Student: The target is an HP domain-containing protein from Bilateria.

Target sequence: ALTEIFGSKAVLVQDALRRLCKTRYSREEIMSRPLPEGVDPHRLETYLNDEDFLQILAMTREEFYQLPGWKQINWKKSKGLF

Starting nanobody sequence: QVQLVESGGGVVQPGRSLRLSCAASGFTSNTNIMGWYRQAPGKQRELVASIYVKVNYVNYADSVKGRFTISRDNSKNTMYLQMNSLKPEDTAVYYCARRVFDYDDPDMFYTYWGQGTQVTVSS

A model of the two together, with the target as the first chain:
């Protein structure tokens, strides 16, 4: 198995799972192109921590998701989250 | 009718303290940010301190961190700026501001400003 070959606990497997399960990225990673591997370009704001979200989108997550969907899309585009 | 009125400015010696107040009236629950800005002669208006109202997140300019404290009293609809260890470079007109949601505006926000209060730090 992969875990036995590496002589340590599934380090390569852990790294792969970490990349697939990664829920946060830096604002630089999300605002730059190309996007990190595995990032969904339709949900870029979900990868920001709360501070970066607040600074980039100028409102809290709660305030943002209360907007109509078309406003959410337009607002994200205006802030480079597309 | 919305209104912001600053008070508490004055002339003080370096190292002293001042407390600015901003009384607000006519605002609804749509305020997004409350803040203090300042403008020195010949310079652009700059942020001093702000509060994101919904989450009570406070942000300070690097130049005032540890010396200035923003606070608010919602029961009096008043915001404060406690300015300690004042330096000559703090000399400016200080403005309070409120940014509100304006969903009819494509920029989604509108900012109301007070008329400003002068703070002068000199020996």
């Amino acid at each position: 198995a992969l875990t036995e070959i590496f002589g340590s606990k599934a380090v390569l497997v852990q790294d792969a799972l970490r990349r697939l399960c990664k829920t946060r990225y830096s604002r630089e990673e999300i605002m730059s192109r190309p996007l990190p591997e595995g990032v969904d370009p339709h949900r870029l704001e979900t990868y920001l921590n709360d501070e970066d979200f607040l600074q980039i989108l100028a409102m809290t997550r709660e305030e943002f998701y209360q907007l109509p969907g078309w406003k959410q899309i337009n607002w994200k585009k205006s802030k480079g989250l597309f | 009718q919305v209104q912001l009125v600053e008070s508490g400015g004055g002339v003080v010696q370096p190292g002293r303290s001042l407390r600015l107040s901003c009384a607000a009236s006519g605002f609804t629950s749509n305020t997004n940010i409350m803040g203090w800005y300042r403008q020195a002669p010949g310079k652009q208006r700059e942020l001093v301190a702000s509060i994101y109202v919904k989450v009570n997140y406070v942000n300070y300019a690097d130049s005032v961190k540890g010396r200035f404290t923003i606070s608010r009293d919602n029961s009096k609809n008043t915001m404060y700026l406690q300015m300690n260890s004042l330096k000559p470079e703090d000399t400016a007109v200080y403005y309070c501001a409120r940014r509100v949601f304006d969903y009819d505006d494509p920029d989604m926000f509108y900012t109301y400003w007070g008329q400003g209060t002068q703070v002068t730090v000199s020996s």

Tutor: All structures and effects on binding here are computed predictions, not measurements.

Student: True or false: N32W/R99M, numbering sequentially along the chain, would boost affinity.

Tutor: False; predicted affinity falls sharply. The binder's Asn32 in CDR1 and Arg99 in CDR3 both hydrogen-bond to the backbone of target Ala58, and the variant cannot be placed reliably. Hydrophobic replacements probably cannot supply those bonds.

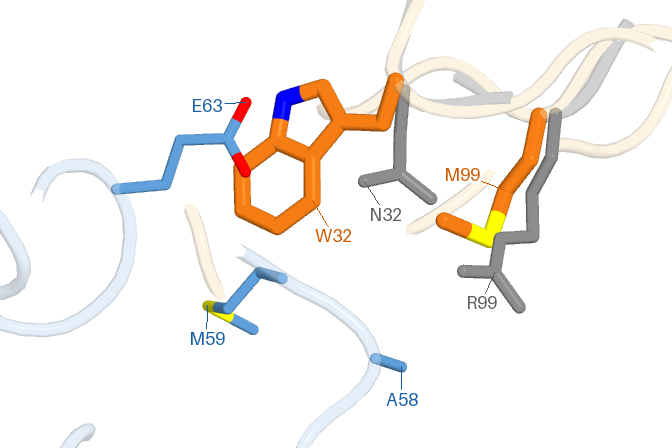
N32W/R99M near target Ala58, Met59 and Glu63, with old side chains gray, new ones orange and target residues blue. Each close-up shows one of several predicted models, with close polar atoms joined by dashes; only those that persist from model to model count as bonds in the text.

Student: Is V58I/D105G likely to gain or lose affinity?

Tutor: Likely to gain, so it becomes the current lead. Binder position 58 in CDR2 makes no steady contact either way. In CDR3, Gly105, unlike the aspartate, bonds through its backbone to target Lys71. The backbones of Asp102 and Asp107 join in, and Met108 packs against that lysine. Binder Tyr57 loses target Glu51, and binder Phe109 loses target Ala58. Glycine's flexibility may let the loop wrap around the lysine, though neither change is tested alone.

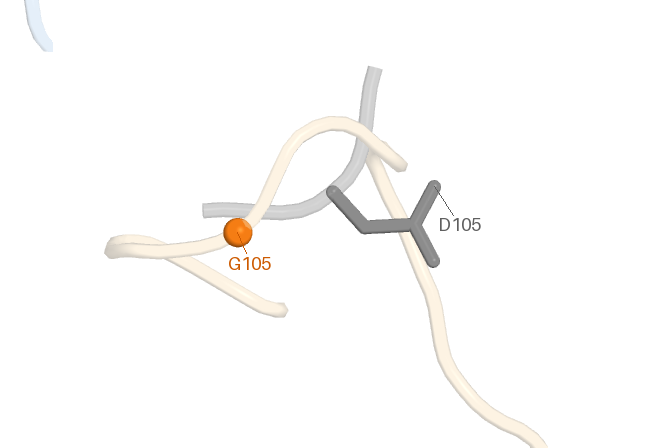
The binder's D105G change.

Student: What does T31V/I33Y do to binding?

Tutor: It strengthens predicted binding and is carried forward. Binder Thr31 only grazes target Glu63, and neither new CDR1 residue makes a steady contact, so the contacts don't explain the gain.

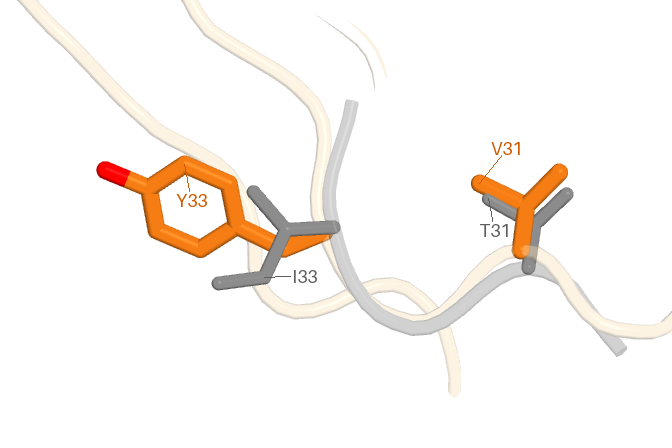
The binder's T31V/I33Y changes.

Student: True or false: Y103I/M108P would improve on the current lead.

Tutor: False; modelled affinity goes down. Binder position 103 trades packing against target Leu67 for a backbone bond to Lys71. Pro108 lacks methionine's contact with that lysine, and binder Asp107 loses its bond to it. Proline may be too short or rigid here.

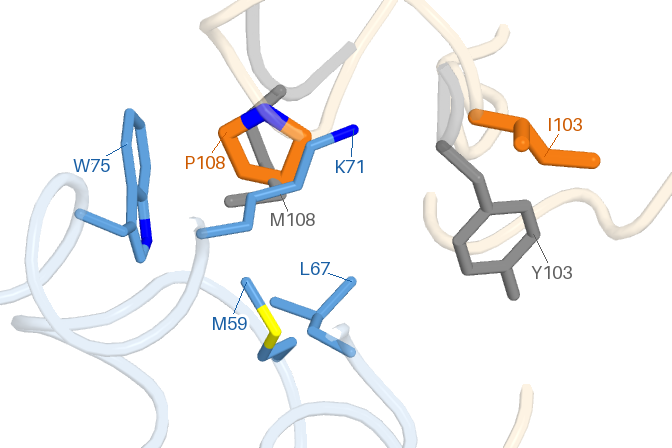
Y103I/M108P near target Met59, Leu67, Lys71 and Trp75.

Student: Assess whether Y57I/F101N is likely to gain or lose affinity.

Tutor: Likely to lose a great deal, with no dependable binding pose. In the current lead, Tyr57 again bonds to target Glu51 and rests on Leu54, while binder Phe101 covers target Met59, Glu63 and Leu67. Isoleucine lacks the hydroxyl, and polar asparagine probably suits that largely greasy patch poorly.

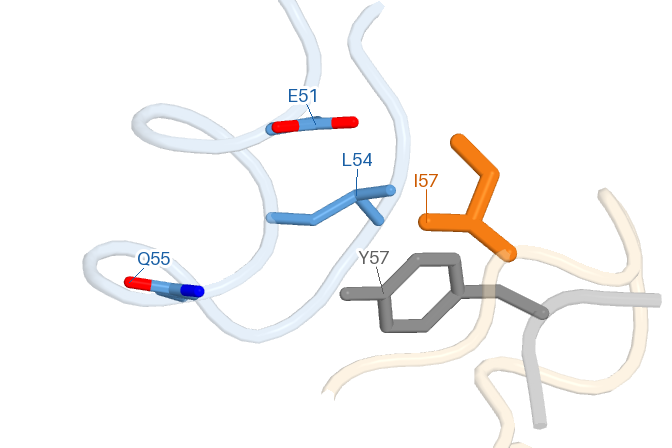
Y57I near target Glu51, Leu54 and Gln55.

Student: What does F101L/D102L/Y103L do?

Tutor: It strengthens computed binding and becomes the current lead. Binder Leu101 keeps phenylalanine's partners, Leu102 keeps the backbone bond to target Lys71, and position 103 shifts from target Leu67 to Gln66. Binder Asp104 gains a backbone bond to the lysine, and Asn32 bonds and packs with target Glu63, although binder Lys54 loses target Thr60 and its salt bridge to Glu62. The leucines may together seat the loop better.

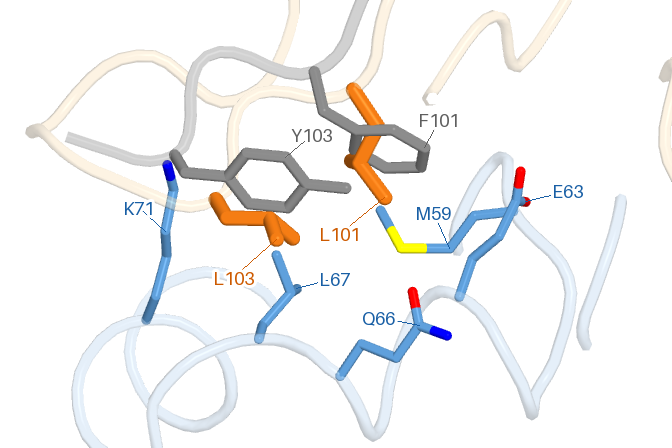
F101L/Y103L near target Met59, Glu63, Gln66, Leu67 and Lys71.

Student: True or false: L102D/L103P would raise affinity.

Tutor: False; it is predicted to drop. Both new residues make backbone bonds to target Lys71, but binder Asp104 loses its own, and Leu103's packing against target Gln66 disappears. The extra bond at 103 apparently doesn't compensate.

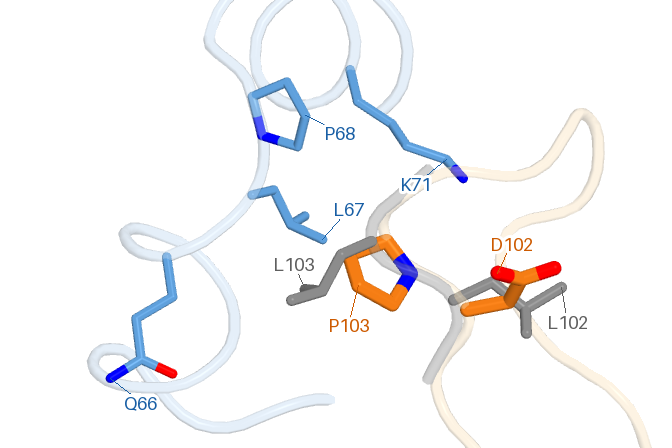
L102D/L103P near target Gln66, Leu67, Pro68 and Lys71.

Student: Should L101K/G105M gain or lose affinity?

Tutor: It is expected to lose heavily, and no convincing complex emerges. Lysine brings a charge to where binder Leu101 meets target Met59 and Leu67, despite Glu63 nearby. Methionine may also hinder the turn that lets binder Gly105 reach target Lys71. Either could be responsible.

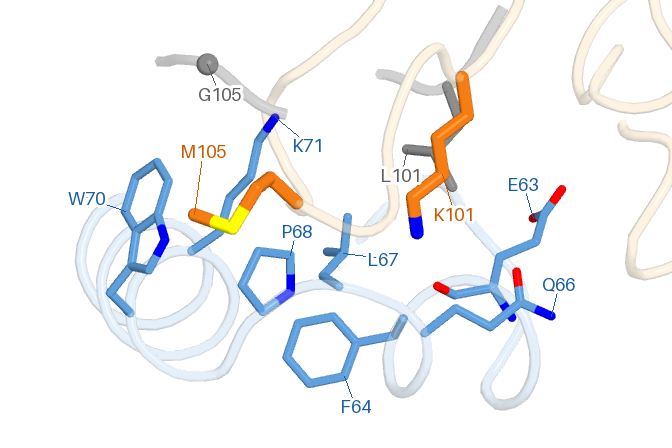
L101K/G105M near target Glu63, Leu67, Trp70 and Lys71.

Student: How does L101F/M108I affect binding?

Tutor: It greatly weakens predicted binding. Binder Phe101 keeps leucine's partners, but Ile108 holds only target Lys71 and Trp75, losing Met59 and Leu67. Binder Leu103 picks up target Leu67 and a backbone bond to Lys71, without rescuing the design. Methionine's reach may matter, though this trial doesn't isolate it.

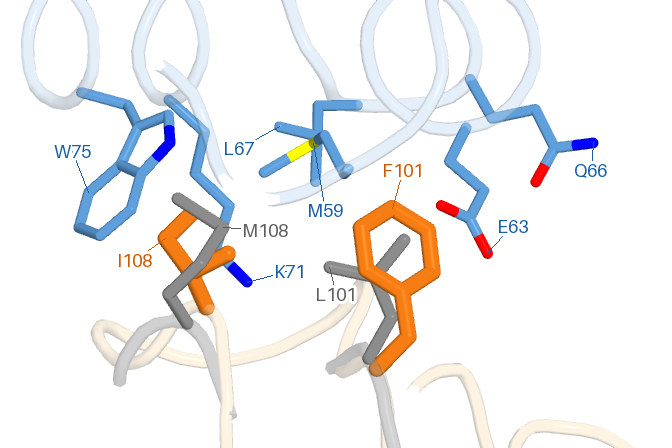
L101F/M108I near target Met59, Glu63, Leu67, Lys71 and Trp75.

Student: True or false: N32H/Y52V/Y57L would boost affinity.

Tutor: False; computed affinity plunges, and the pose is uncertain. In the current lead, Asn32 bonds to target Ala58 and Glu63, Tyr52 lies against target Leu54 and Ala58, and Tyr57 bonds to target Glu51 and Gln55. The CDR2 replacements remove aromatic surface and hydroxyls, while histidine may not match asparagine's geometry.

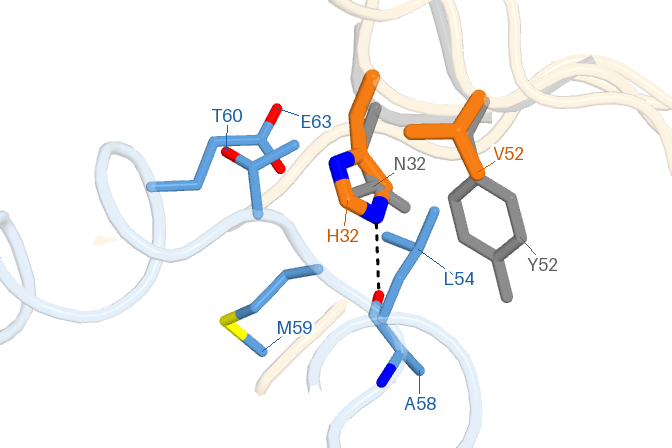
N32H/Y52V near target Leu54, Ala58, Met59, Thr60 and Glu63.

Student: Is Y52F/V55E/L101F likely to gain or lose?

Tutor: Likely to lose affinity. Binder Phe52 keeps tyrosine's packing, and Glu55 touches target Leu54 as well as Thr60. Binder Phe101 moves to target Gln66, leaving Leu67 to binder Leu103, while binder Lys54 loses target Glu63. Extra negative charge may be unwelcome on this glutamate-bearing face, but the contacts show no clear cause.

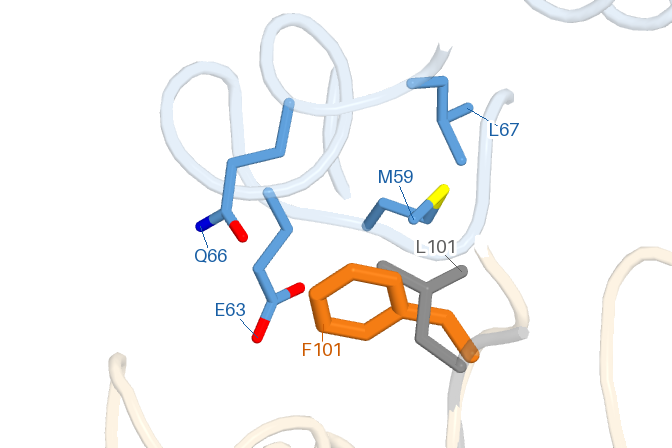
L101F near target Met59, Glu63, Gln66 and Leu67.

Student: What does L102D/L103A/M108P do to binding?

Tutor: It weakens modelled binding severely. Binder Ala103 gains a backbone bond to target Lys71 but gives up Gln66. Binder Pro108 and Asp104 lose contact with the lysine, and Leu101 leaves target Leu67. Shorter side chains and a stiffer loop probably loosen the fit.

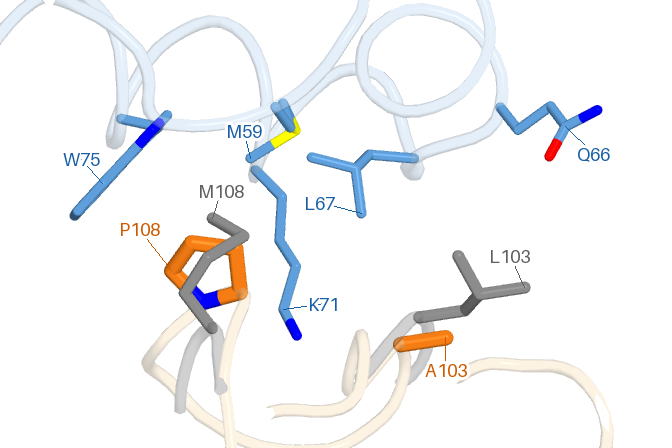
L103A/M108P near target Met59, Gln66, Leu67, Lys71 and Trp75.

Student: True or false: N32M/Y52I would increase affinity.

Tutor: False; a large loss is predicted, with no settled placement. Methionine cannot reproduce binder Asn32's hydrogen bonds to target Ala58 and Glu63, and isoleucine probably covers target Leu54 and Ala58 less well than tyrosine's ring.

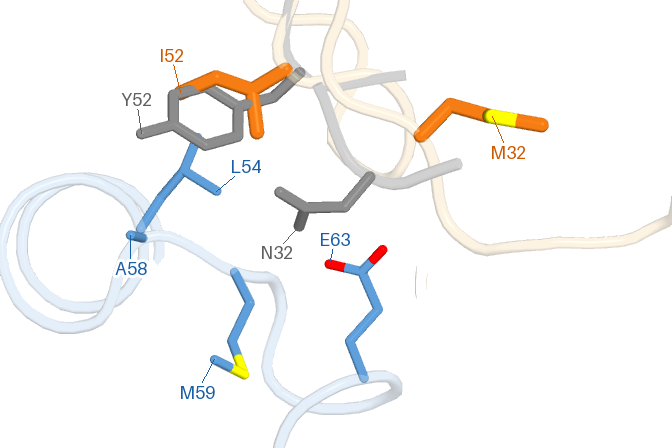
N32M/Y52I near target Leu54, Ala58, Met59 and Glu63.

Student: Assess Y57I/L101K/L103Y: gain or loss?

Tutor: Likely a large loss of affinity. The pose is unreliable, so the new contacts are unknown. The changes remove the hydroxyl that bonds to target Glu51 and Gln55, bring charge toward target Met59 and Leu67, and replace the leucine against target Gln66. Earlier leads tolerate tyrosine at 103, making the other changes likelier causes.

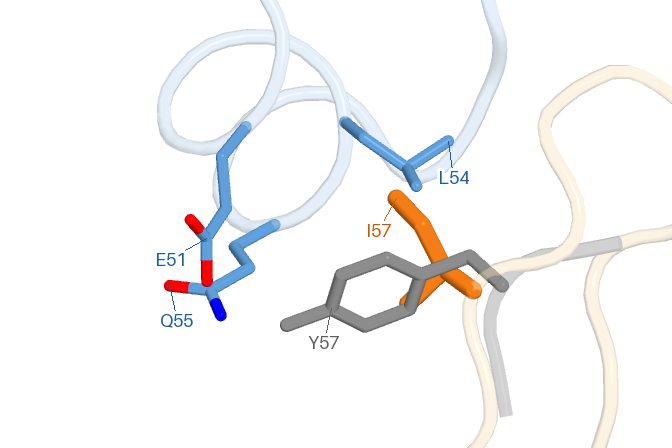
Y57I near target Glu51, Leu54 and Gln55.

Student: What does Y52W/V55K/F109Y do?

Tutor: It makes predicted binding much weaker. Binder Trp52 and Lys55 keep their predecessors' partners. Tyr109 still meets target Met59 and Trp75, but swaps packing against Ala58 for a bond to its backbone. Meanwhile, binder Asn32 loses target Glu63, and Tyr57 loses its bond to target Glu51. The added bulk may push these neighbours out of position.

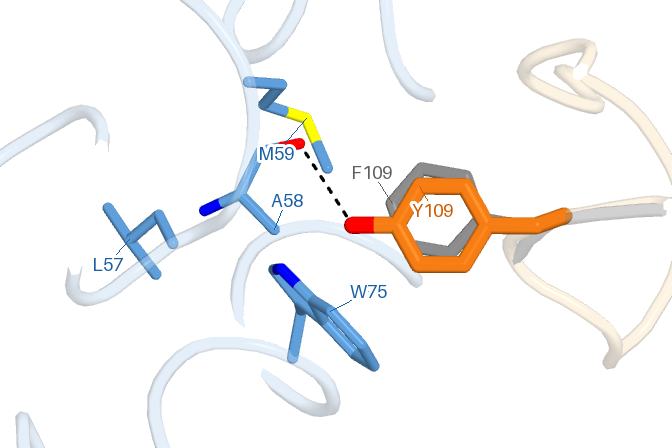
F109Y near target Leu57, Ala58, Met59 and Trp75.

Student: True or false: L103F/F109I would boost affinity.

Tutor: False; expected affinity drops steeply. Binder Phe109 spans target Ala58, Met59 and Trp75, whereas isoleucine reaches only Trp75. Binder Phe103 exchanges target Gln66 for Leu67 and a backbone bond to Lys71. Binder Leu101 loses target Leu67, and Asn32 loses target Glu63. Both changes could disturb the packing.

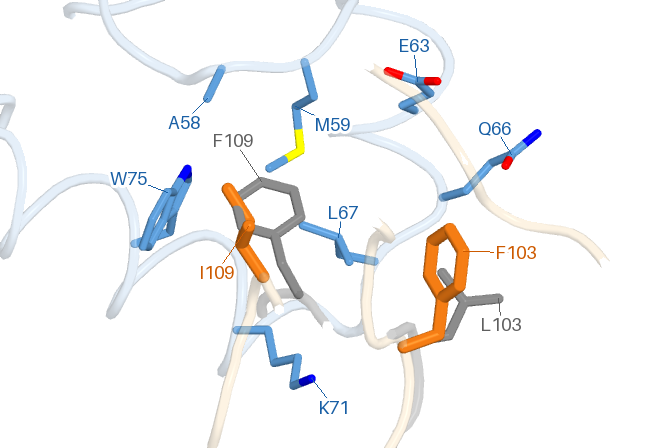
L103F/F109I near target Ala58, Met59, Gln66, Leu67, Lys71 and Trp75.

Student: Is V31E/F109L likely to gain or lose affinity?

Tutor: Likely to lose a lot. Binder position 31 only brushes target Glu63 either way, while Leu109 keeps target Trp75 but loses Ala58 and Met59. That echoes isoleucine and suggests the ring matters, although repulsion between the glutamates could contribute.

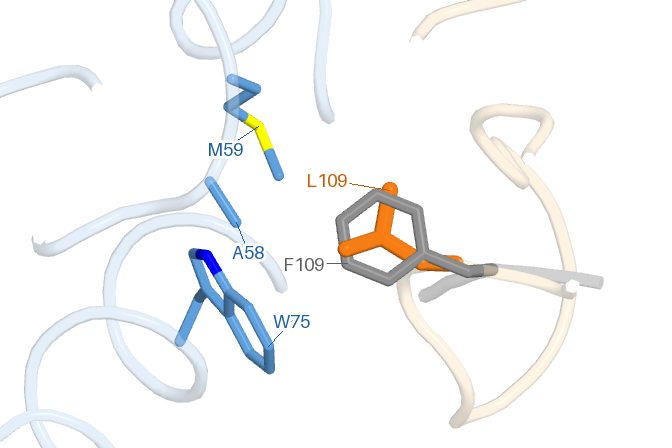
F109L near target Ala58, Met59 and Trp75.

Student: Which design ranks highest overall?

Tutor: The one combining V58I/D105G, T31V/I33Y and F101L/D102L/Y103L. It is predicted to bind far better than the start, with a confidently modelled interface.

Its sequence: QVQLVESGGGVVQPGRSLRLSCAASGFTSNVNYMGWYRQAPGKQRELVASIYVKVNYINYADSVKGRFTISRDNSKNTMYLQMNSLKPEDTAVYYCARRVLLLDGPDMFYTYWGQGTQVTVSS

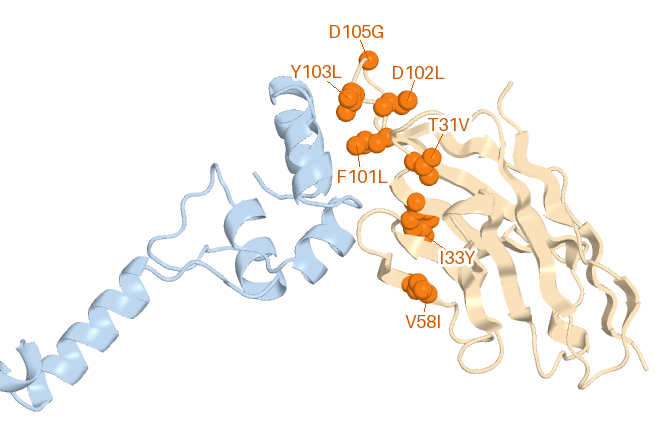
The whole final complex, with the target pale blue, the binder pale orange and side chains that differ from the start as orange spheres.

Student: What does this target want from a binder?

Tutor: The predictions favor hydrophobic CDR3 side chains over target Met59, Leu67 and Trp75: leucine at 101, a long, flexible methionine at 108 and phenylalanine at 109. They also favor leucine at 103 against target Gln66, and glycine at 105 in a loop whose backbone gathers around target Lys71.

Alongside, binder Asn32 and Arg99 supply hydrogen bonds to the backbone of target Ala58, Tyr52 covers target Leu54 and Ala58, and Tyr57 offers its hydroxyl to target Glu51 and Gln55.

Because the changes come in groups, these individual preferences are inferences. The predictions argue against removing those hydrogen-bonding side chains, putting polar or charged residues at 101, shortening 108, or replacing Phe109 with an aliphatic residue or tyrosine.